Designing a minibinder against the UPF0102 protein EKK48_06440

The binder covers a surface of mixed helix and strand on EKK48_06440, a UPF0102 protein from the Cyanobacteriota/Melainabacteria group. The strands offer hydrophobic side chains and hydrogen-bonding groups, and the neighbouring helices add both polar and nonpolar patches.

Target sequence: MQMELLNDSIVKRRTLLWHMGERFAAQTLLSQGWTIINQNWKAGRYEIDIIALSPEQLLVFIEVKTRITSVHPGVSMYGLESITHEKKQRLVAAASIYLHHNELVDRGARLDVIVVSYPRKQNPQNQDPRNSPERPRRNPVDNQAEVLEGLDEDALRSKLDAPVVTHIYQAFY

Starting binder, 78 residues in three helices: MSFLEEQLEYAKGWSEEQIELVIEAREKSVEFQEELIASGLLSKEEVKEYKEEIKQLKKEIKEYKKVLEEKRRKRKQQ

Predicted starting complex, target first:
Amino acid sequence: MQMELLNDSIVKRRTLLWHMGERFAAQTLLSQGWTIINQNWKAGRYEIDIIALSPEQLLVFIEVKTRITSVHPGVSMYGLESITHEKKQRLVAAASIYLHHNELVDRGARLDVIVVSYPRKQNPQNQDPRNSPERPRRNPVDNQAEVLEGLDEDALRSKLDAPVVTHIYQAFY
Amino acid sequence: MSFLEEQLEYAKGWSEEQIELVIEAREKSVEFQEELIASGLLSKEEVKEYKEEIKQLKKEIKEYKKVLEEKRRKRKQQ
């Protein structure tokens, strides 16, 4: 029972970050002259994060990966952990279903990945003591973030620097 | 400004063909999801999720149709 309450808080924070990243990816594409056709398209177990036309009018299916990264130079990971074979197969299948249902098979298609990376702000006053032997359910963090379980977007953004977008064209076939 | 409103502002600069594609894609998505709901194969939680998405898609279709109609009206006044 107590584990479910903790998991709900963690899930809500991850869900907010996910929506921030997908929104930022879409905003980036719009500013670059893309046309957003669908977002978060679902067909049963199949999901596609963004479906768009490039400025050259190519139809592109886009997987968005969102993460928080270290602020240290050279430690930034673009989330190029291999997409599992199963995830790749599901995305390819989802794209095929989309093309047939929308009668777009003849436009050609490309599968891209966009990684949205939010560097965490460093706070020199951030104390994270591990001197509590009772093992509290949560480690203390700064006085602002630790108390606010209702993580609104502004509060989360205040802990992050401007995101970095990495657009991987034709990430798989 | 909501994300939909932001997208609609960009859409004012798209061609009529691009806006028509965006509308049609959403209409096809609604049709597909309604068929899934009618299939009886979805859980109650899945049906609720799809109904919320259908409601949002229909709202977006209505807004994109307004953009398209305004562009067509302005073109005919030329």
């Amino acid at each position: 029972m107590q584990m479910e309450l903790l998991n709900d808080s963690i899930v809500k924070r991850r869900t907010l970050l996910w929506h921030m990243g997908e929104r930022f990816a879409a905003q980036t594409l719009l500013s670059q002259g893309w046309t957003i056709i669908n977002q978060n398209w679902k067909a049963g177990r199949y999901e596609i994060d963004i479906i768009a036309l490039s400025p050259e009018q190519l139809l592109v299916f886009i997987e968005v990966k969102t993460r928080i990264t270290s602020v240290h130079p050279g430690v930034s990971m673009y989330g190029l952990e291999s997409i599992t074979h199963e995830k790749k197969q599901r995305l390819v299948a989802a794209a095929s279903i989309y093309l047939h249902h929308n009668e777009l098979v003849d436009r050609g298609a490309r599968l891209d990945v966009i990684v949205v990376s939010y560097p965490r702000k460093q706070n020199p006053q951030n104390q994270d003591p591990r001197n509590s032997p009772e093992r509290p359910r949560r480690n203390p963090v700064d006085n602002q973030a630790e108390v606010l379980e209702g993580l609104d977007e502004d509060a989360l953004r205040s802990k992050l620097d401007a995101p970095v977008v990495t657009h991987i064209y034709q990430a798989f076939y | 400004m909501s994300f939909l409103e932001e997208q609609l502002e960009y859409a004012k600069g798209w061609s009529e063909e691009q806006i028509e594609l965006v509308i049609e894609a959403r209409e096809k998505s609604v049709e597909f999801q309604e068929e899934l709901i009618a299939s009886g194969l979805l859980s109650k939680e899945e049906v609720k999720e799809y109904k919320e998405e259908i409601k949002q898609l229909k709202k977006e279709i209505k807004e994109y149709k307004k953009v398209l109609e305004e562009k067509r009206r302005k073109r005919k006044q030329q």

At the start, binder helix 1 lies against the target helix bearing Arg23, Gln27 and Leu30. Helix 2 follows the target's Thr35 to Ala43 and reaches its His101 and Asn102, while helix 3 meets the target around Lys42. All structures and outcomes here are computed predictions, and none is a laboratory measurement. Each step makes one or more changes to the running best binder and is compared with it.

1. V22I scores far below the starting design. Binder Val22, in helix 2, only grazes target Thr35, Ile36 and Ile37, and the variant cannot be placed reliably on the target. There may be little room for an extra carbon against this strand, but without a dependable structure that is a guess. Valine stays.

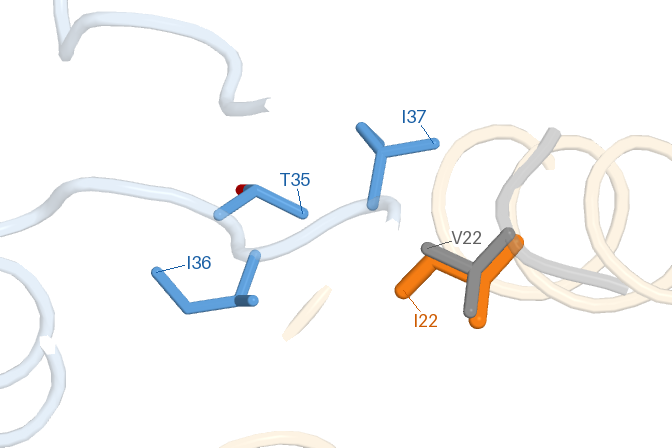
V22I beside target Thr35, Ile36 and Ile37, with the old side chain gray, the new one orange and target residues blue. Here and below, any dashes link polar atoms that lie close in one sampled model; the discussion ignores those that don't recur across predictions.

2. With F32L, predicted binding is stronger. Binder Phe32, in helix 2, rests against target Ala43 and His101. Leucine keeps both partners and adds target Trp41, which suggests that a flexible aliphatic side chain settles into this site better than a flat ring. The Leu32 design becomes the running best.

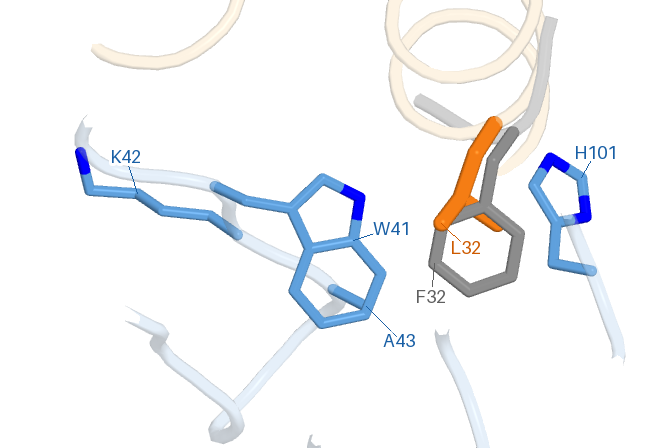
F32L with target Trp41, Lys42, Ala43 and His101.

3. Y10I is predicted to be strongly deleterious. In helix 1, binder Tyr10 covers target Leu30 and Ser31, whereas isoleucine reaches only Leu30. Hydrophobicity alone seems insufficient here, perhaps because the ring spreads over more of the target helix. Tyrosine is retained.

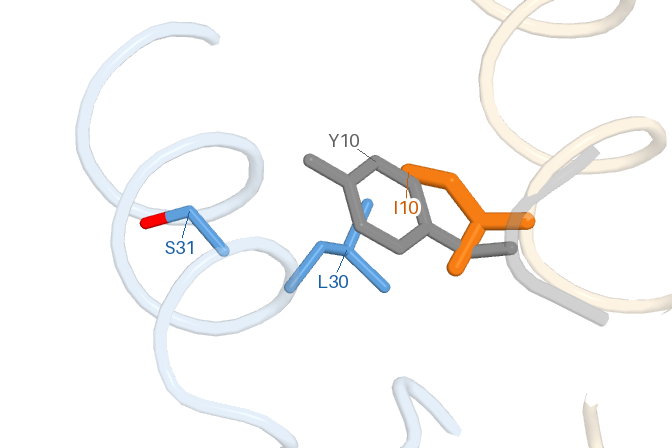
Y10I beside target Leu30 and Ser31.

4. When Q18H, V22E and Q33R enter helix 2 together, the modelled interaction gets much weaker. Before the changes, binder Gln18 hydrogen-bonds to target Thr35 and Gln57, Val22 rests on target Ile37, and Gln33 brushes target Lys42. Afterwards the binder sits differently, with His18 against target Leu58, Glu22 grazing target Leu58 and Arg110, and Arg33 grazing target Ile168 and Ala171. Lost hydrogen bonds or a charge on a hydrophobic patch could be responsible, but the effects cannot be separated. None of the changes is kept.

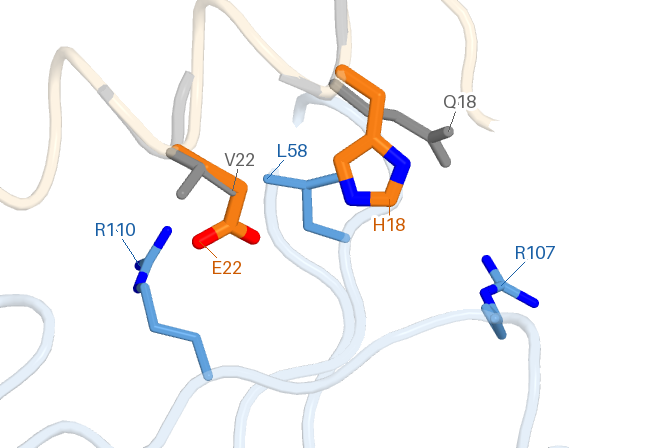
Q18H and V22E near target Leu58, Arg107 and Arg110, with the old binder laid onto the new pose.

5. Q7M scores below the running best. Binder Gln7, in helix 1, touches target Leu30 and hydrogen-bonds to target Gln39. Methionine has no amide and lies against target Ile36 instead. The new nonpolar contact apparently does not repay what is lost, and Gln7 remains.

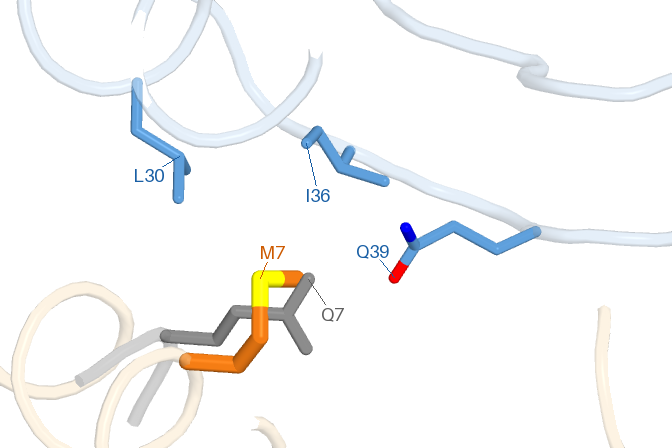
Q7M among target Leu30, Ile36 and Gln39.

6. L36D is predicted to be roughly neutral. Binder Leu36, in helix 2, leans on target Ala43, while aspartate hydrogen-bonds to the backbone of target Gly44. Elsewhere, binder Ser29 loses its hydrogen bond to target Asn38, and binder Leu32 leaves Ala43. Gains and losses may cancel. The running best keeps Leu36.

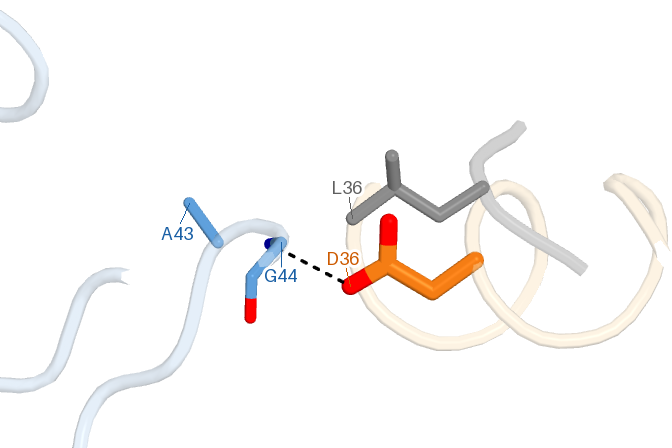
L36D beside target Ala43 and Gly44.

7. Under L21I, predicted binding is weaker. Binder Leu21 projects from helix 2 into a hydrophobic cluster of target Ile37, Leu53 and Leu104. Isoleucine holds only Ile37, and binder Lys28 also stops packing against target His101. The isomers have the same volume, so shape is the likely cause: isoleucine branches closer to the backbone. The change is dropped.

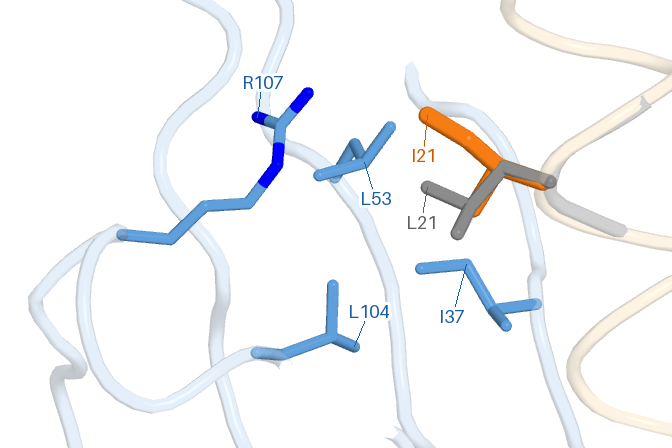
L21I with target Ile37, Leu53, Leu104 and Arg107.

8. L32V makes the modelled interaction much weaker. Valine still meets target Ala43 and His101 but falls short of Trp41, and the backbone hydrogen bond between binder Lys28 and target His101 disappears. Together with step 2, this suggests a narrow preference, with valine too short and phenylalanine a less comfortable fit. Leu32 stays.

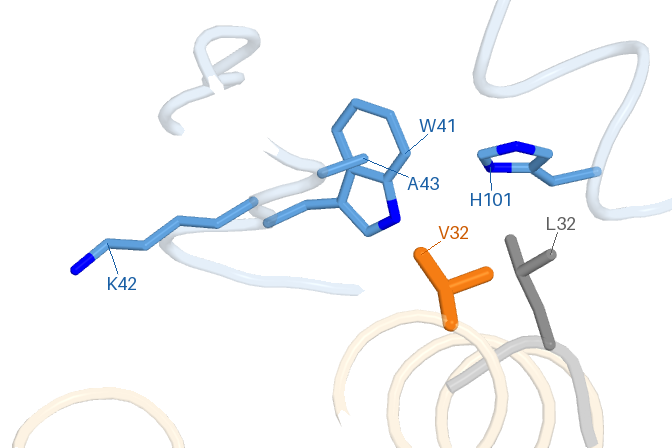
L32V with target Trp41, Lys42, Ala43 and His101.

9. The combination E6Q, K28T and Q33N scores far below the running best. In helix 1, binder Gln6 preserves Glu6's hydrogen bond to target Gln27 but not its packing there. In helix 2, Thr28 still lies against target His101 and Asn102, without Lys28's backbone hydrogen bond to His101, and Asn33 gives up a faint contact with target Lys42. Binder Ser29 also loses its bond to target Asn38. Small losses may add up, though no single change can be blamed. All are discarded.

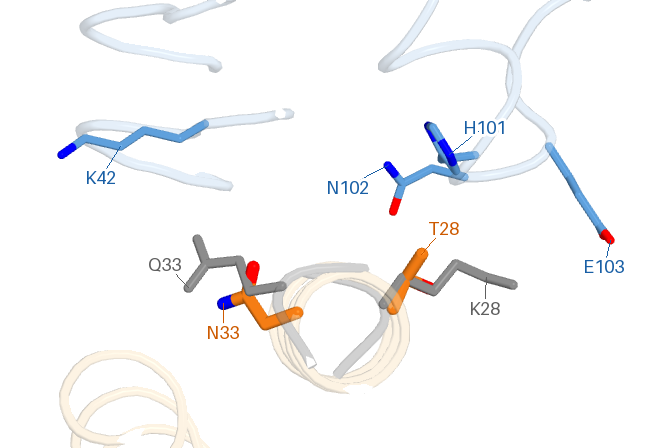
K28T and Q33N with target Lys42, His101, Asn102 and Glu103.

10. With F3V, predicted binding is much weaker. The ring of binder Phe3, in helix 1, spans target Arg23, Ala26, Gln27 and Gln39, of which valine touches just Arg23. Further away, binder Val22 leaves target Ile37, and binder Ser29 no longer bonds to target Asn38. The large ring plausibly anchors helix 1 and helps to seat helix 2. Phe3 is retained.

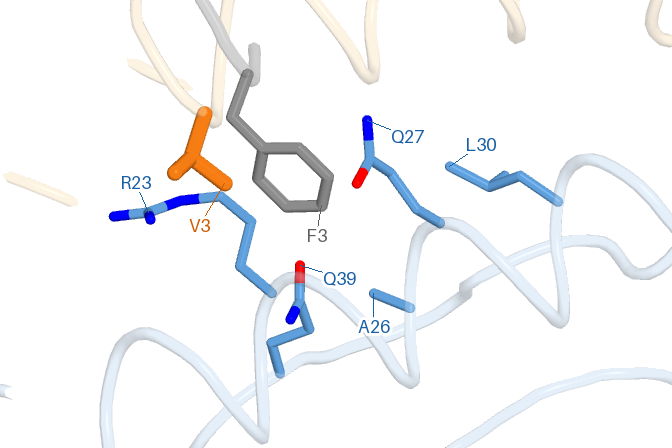
F3V with target Arg23, Ala26, Gln27, Leu30 and Gln39.

11. A25S, K59Y and K74E together are predicted to be beneficial. Binder Ala25, in helix 2, only skims target Ile37, Asn38, Tyr98 and Asn102. Serine, with its added hydroxyl, hydrogen-bonds to Asn38 and Tyr98 and sits against Tyr98. Binder Trp14 gains contact with target Ile36, while binder Ser29 releases Asn38. Positions 59 and 74, in helix 3, have no lasting target contact before or after, so A25S is the likeliest contributor, although it is not tested alone. All three changes pass into the new running best.

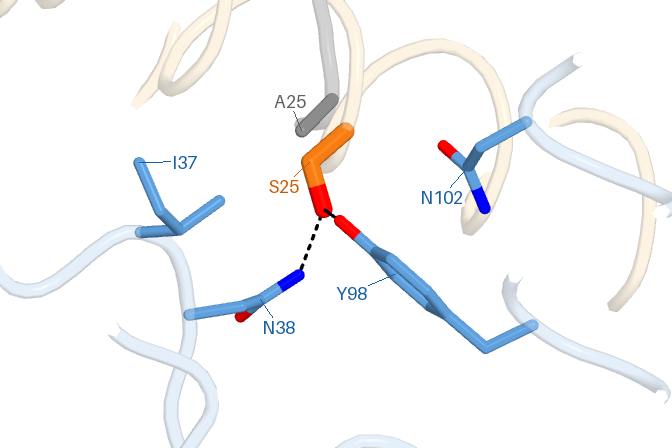
A25S among target Ile37, Asn38, Tyr98 and Asn102.

12. E49D scores about level with the running best. Binder Glu49, in helix 3, forms a salt bridge with target Lys42 in the starting design, but binder Glu53 now fills that role. Neither glutamate nor aspartate at position 49 holds on to the target, which may be why shortening the side chain matters little. Glu49 stays.

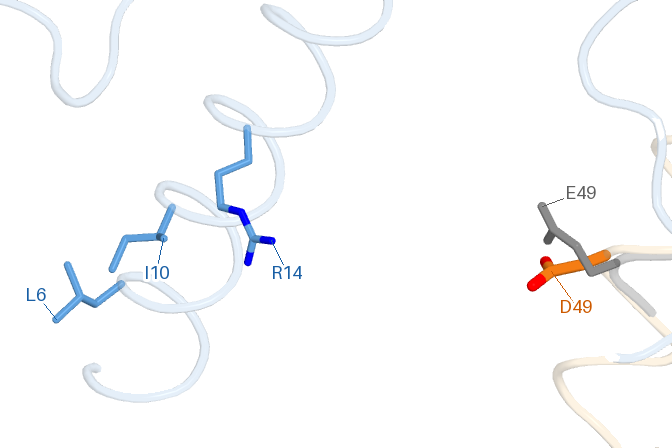
E49D with target Leu6, Ile10 and Arg14.

13. After K28F, the modelled interaction gets far weaker. Binder Lys28 lies along target His101 and Asn102, whereas phenylalanine meets target Trp41 and His101. Binder Gln18 and Ser25 gain packing against target Leu53 and Asn38 respectively, and binder Glu6 loses its packing against target Gln27. These contacts do not readily explain so large a drop, though a rigid ring may suit this polar edge poorly. Lysine is kept.

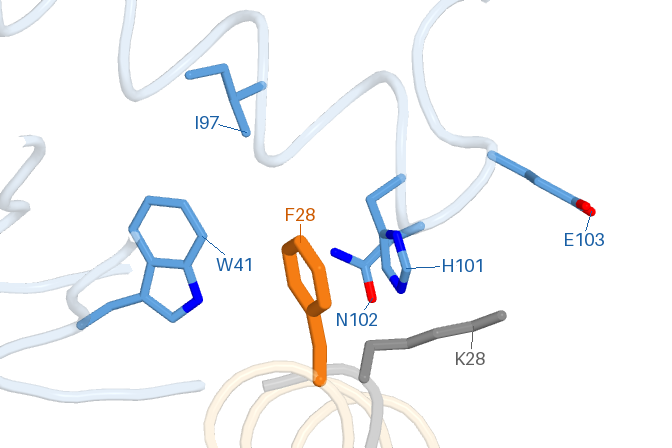
K28F with target Trp41, Ile97, His101, Asn102 and Glu103.

14. Q7T, Y10K and E53S are jointly predicted to be strongly deleterious. In the running best, binder Gln7 hydrogen-bonds to target Gln39, Tyr10 covers target Leu30, and Glu53 pairs with target Lys42. The variant has no trustworthy bound arrangement, so its contacts are unknown. Disturbing helices 1 and 3 at once may remove too much support. The running best is unchanged.

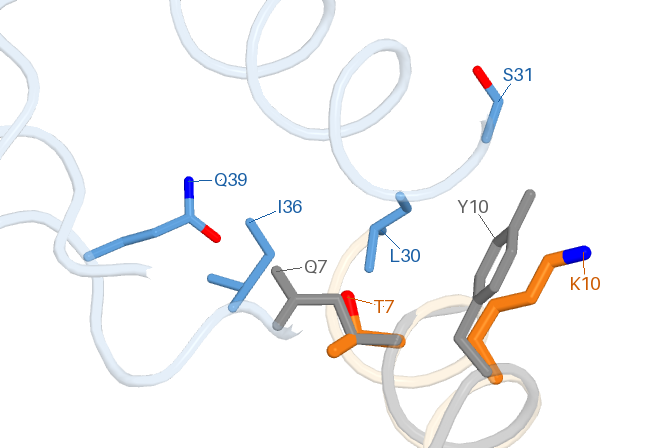
Y10K and Q7T near target Leu30, Ser31, Ile36 and Gln39, with the variant laid onto the earlier design's pose.

15. A variant carrying R26T, E45M and E53P scores far below the running best. Beforehand, binder Arg26 in helix 2 hydrogen-bonds to the backbone of target Ile37. In helix 3, Glu45 has no stable partner on the target, and Glu53 bridges to target Lys42. Where the variant sits is uncertain. Threonine lacks arginine's reach, and proline removes a charge and tends to break helices, so either could contribute. These changes are set aside.

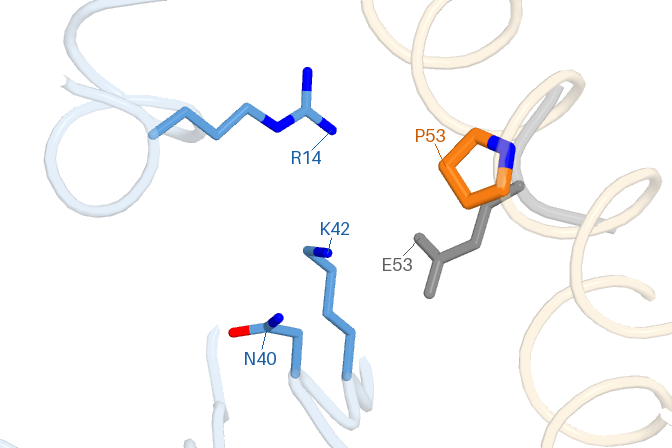
E53P near target Arg14, Asn40 and Lys42, with the variant laid onto the earlier design's pose.

16. With Y10R, E45Y and E46S, predicted binding is much weaker. Binder Arg10 touches target Leu30 as tyrosine does, and helix 3 positions 45 and 46 remain without lasting target contacts. Packing is lost, however, between binder Glu6, Trp14 and Leu21 and target Gln27, Ile36 and Leu104 respectively. Step 3 makes the missing tyrosine a reasonable suspect, without clearing the other changes. Nothing is carried forward.

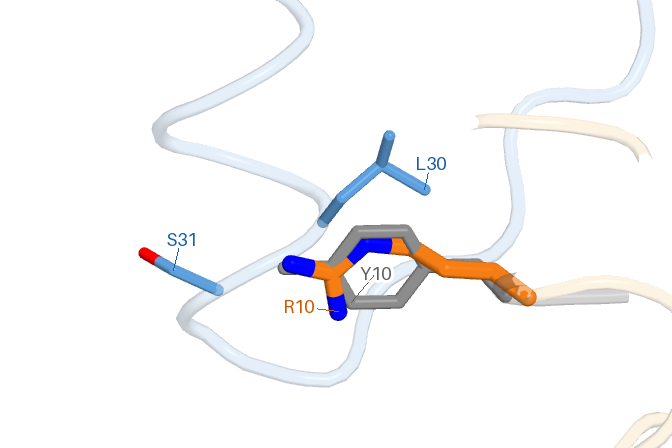
Y10R beside target Leu30 and Ser31.

17. E46W is predicted to be deleterious. Neither binder Glu46 nor the tryptophan replacing it in helix 3 engages the target consistently, so the contacts leave this result unexplained. Glu46 is retained.

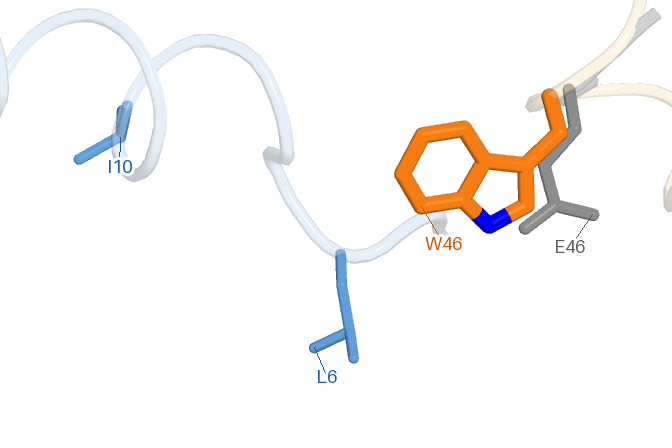
E46W with target Leu6 and Ile10.

The overall best is the design from step 11, which carries A25S, F32L, K59Y and K74E. It scores far above the start, and its interface is predicted with confidence.

Final binder: MSFLEEQLEYAKGWSEEQIELVIESREKSVELQEELIASGLLSKEEVKEYKEEIKQLKYEIKEYKKVLEEKRRERKQQ

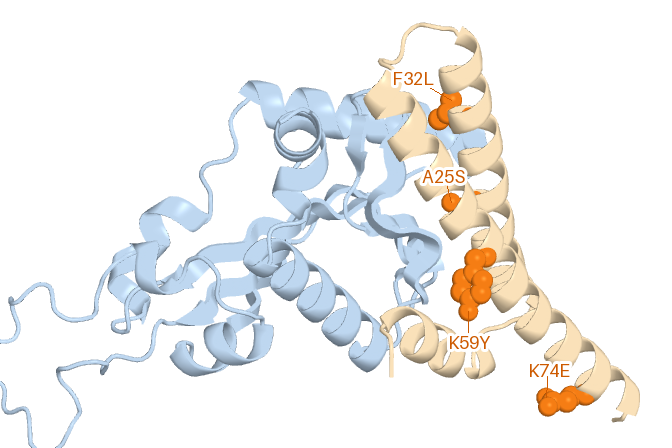
The final complex, with the target pale blue, the binder pale orange and the side chains that differ from the start as orange spheres.

On helix 1, the predictions favor broad aromatic side chains: Phe3 against target Arg23, Ala26 and Gln27, and Tyr10 over target Leu30. Between them they favor a hydrogen-bonding Gln7 facing target Gln39. On helix 2, they favor closely fitted aliphatic residues, with Leu21 against target Ile37 and Leu104, Val22 against Ile37, and Leu32 beside target Ala43. Lysine is preferred at position 28, along target His101 and Asn102, and a small hydroxyl at position 25 probably helps by bonding to target Asn38 and Tyr98.

Other binder residues support the modelled interface without having been changed on their own. Trp14 lies against target Leu30, Thr35 and Ile36, and Glu53 pairs with target Lys42. Hydrogen bonds run from Glu6 to target Gln27, Gln18 to target Thr35 and Gln57, Ser29 to target Trp41, and Arg26 and Tyr50 to the target backbone.

The predictions disfavor the beta-branched replacements tried at binder positions 3, 10, 21 and 32, as well as isoleucine at 22, methionine at 7, and bulky rings at 28 or 46. They tolerate aspartate at 36 and 49. Overall, they favor side chains that match the local shape and preserve the polar contacts, and added hydrophobicity alone is no dependable route to stronger predicted binding.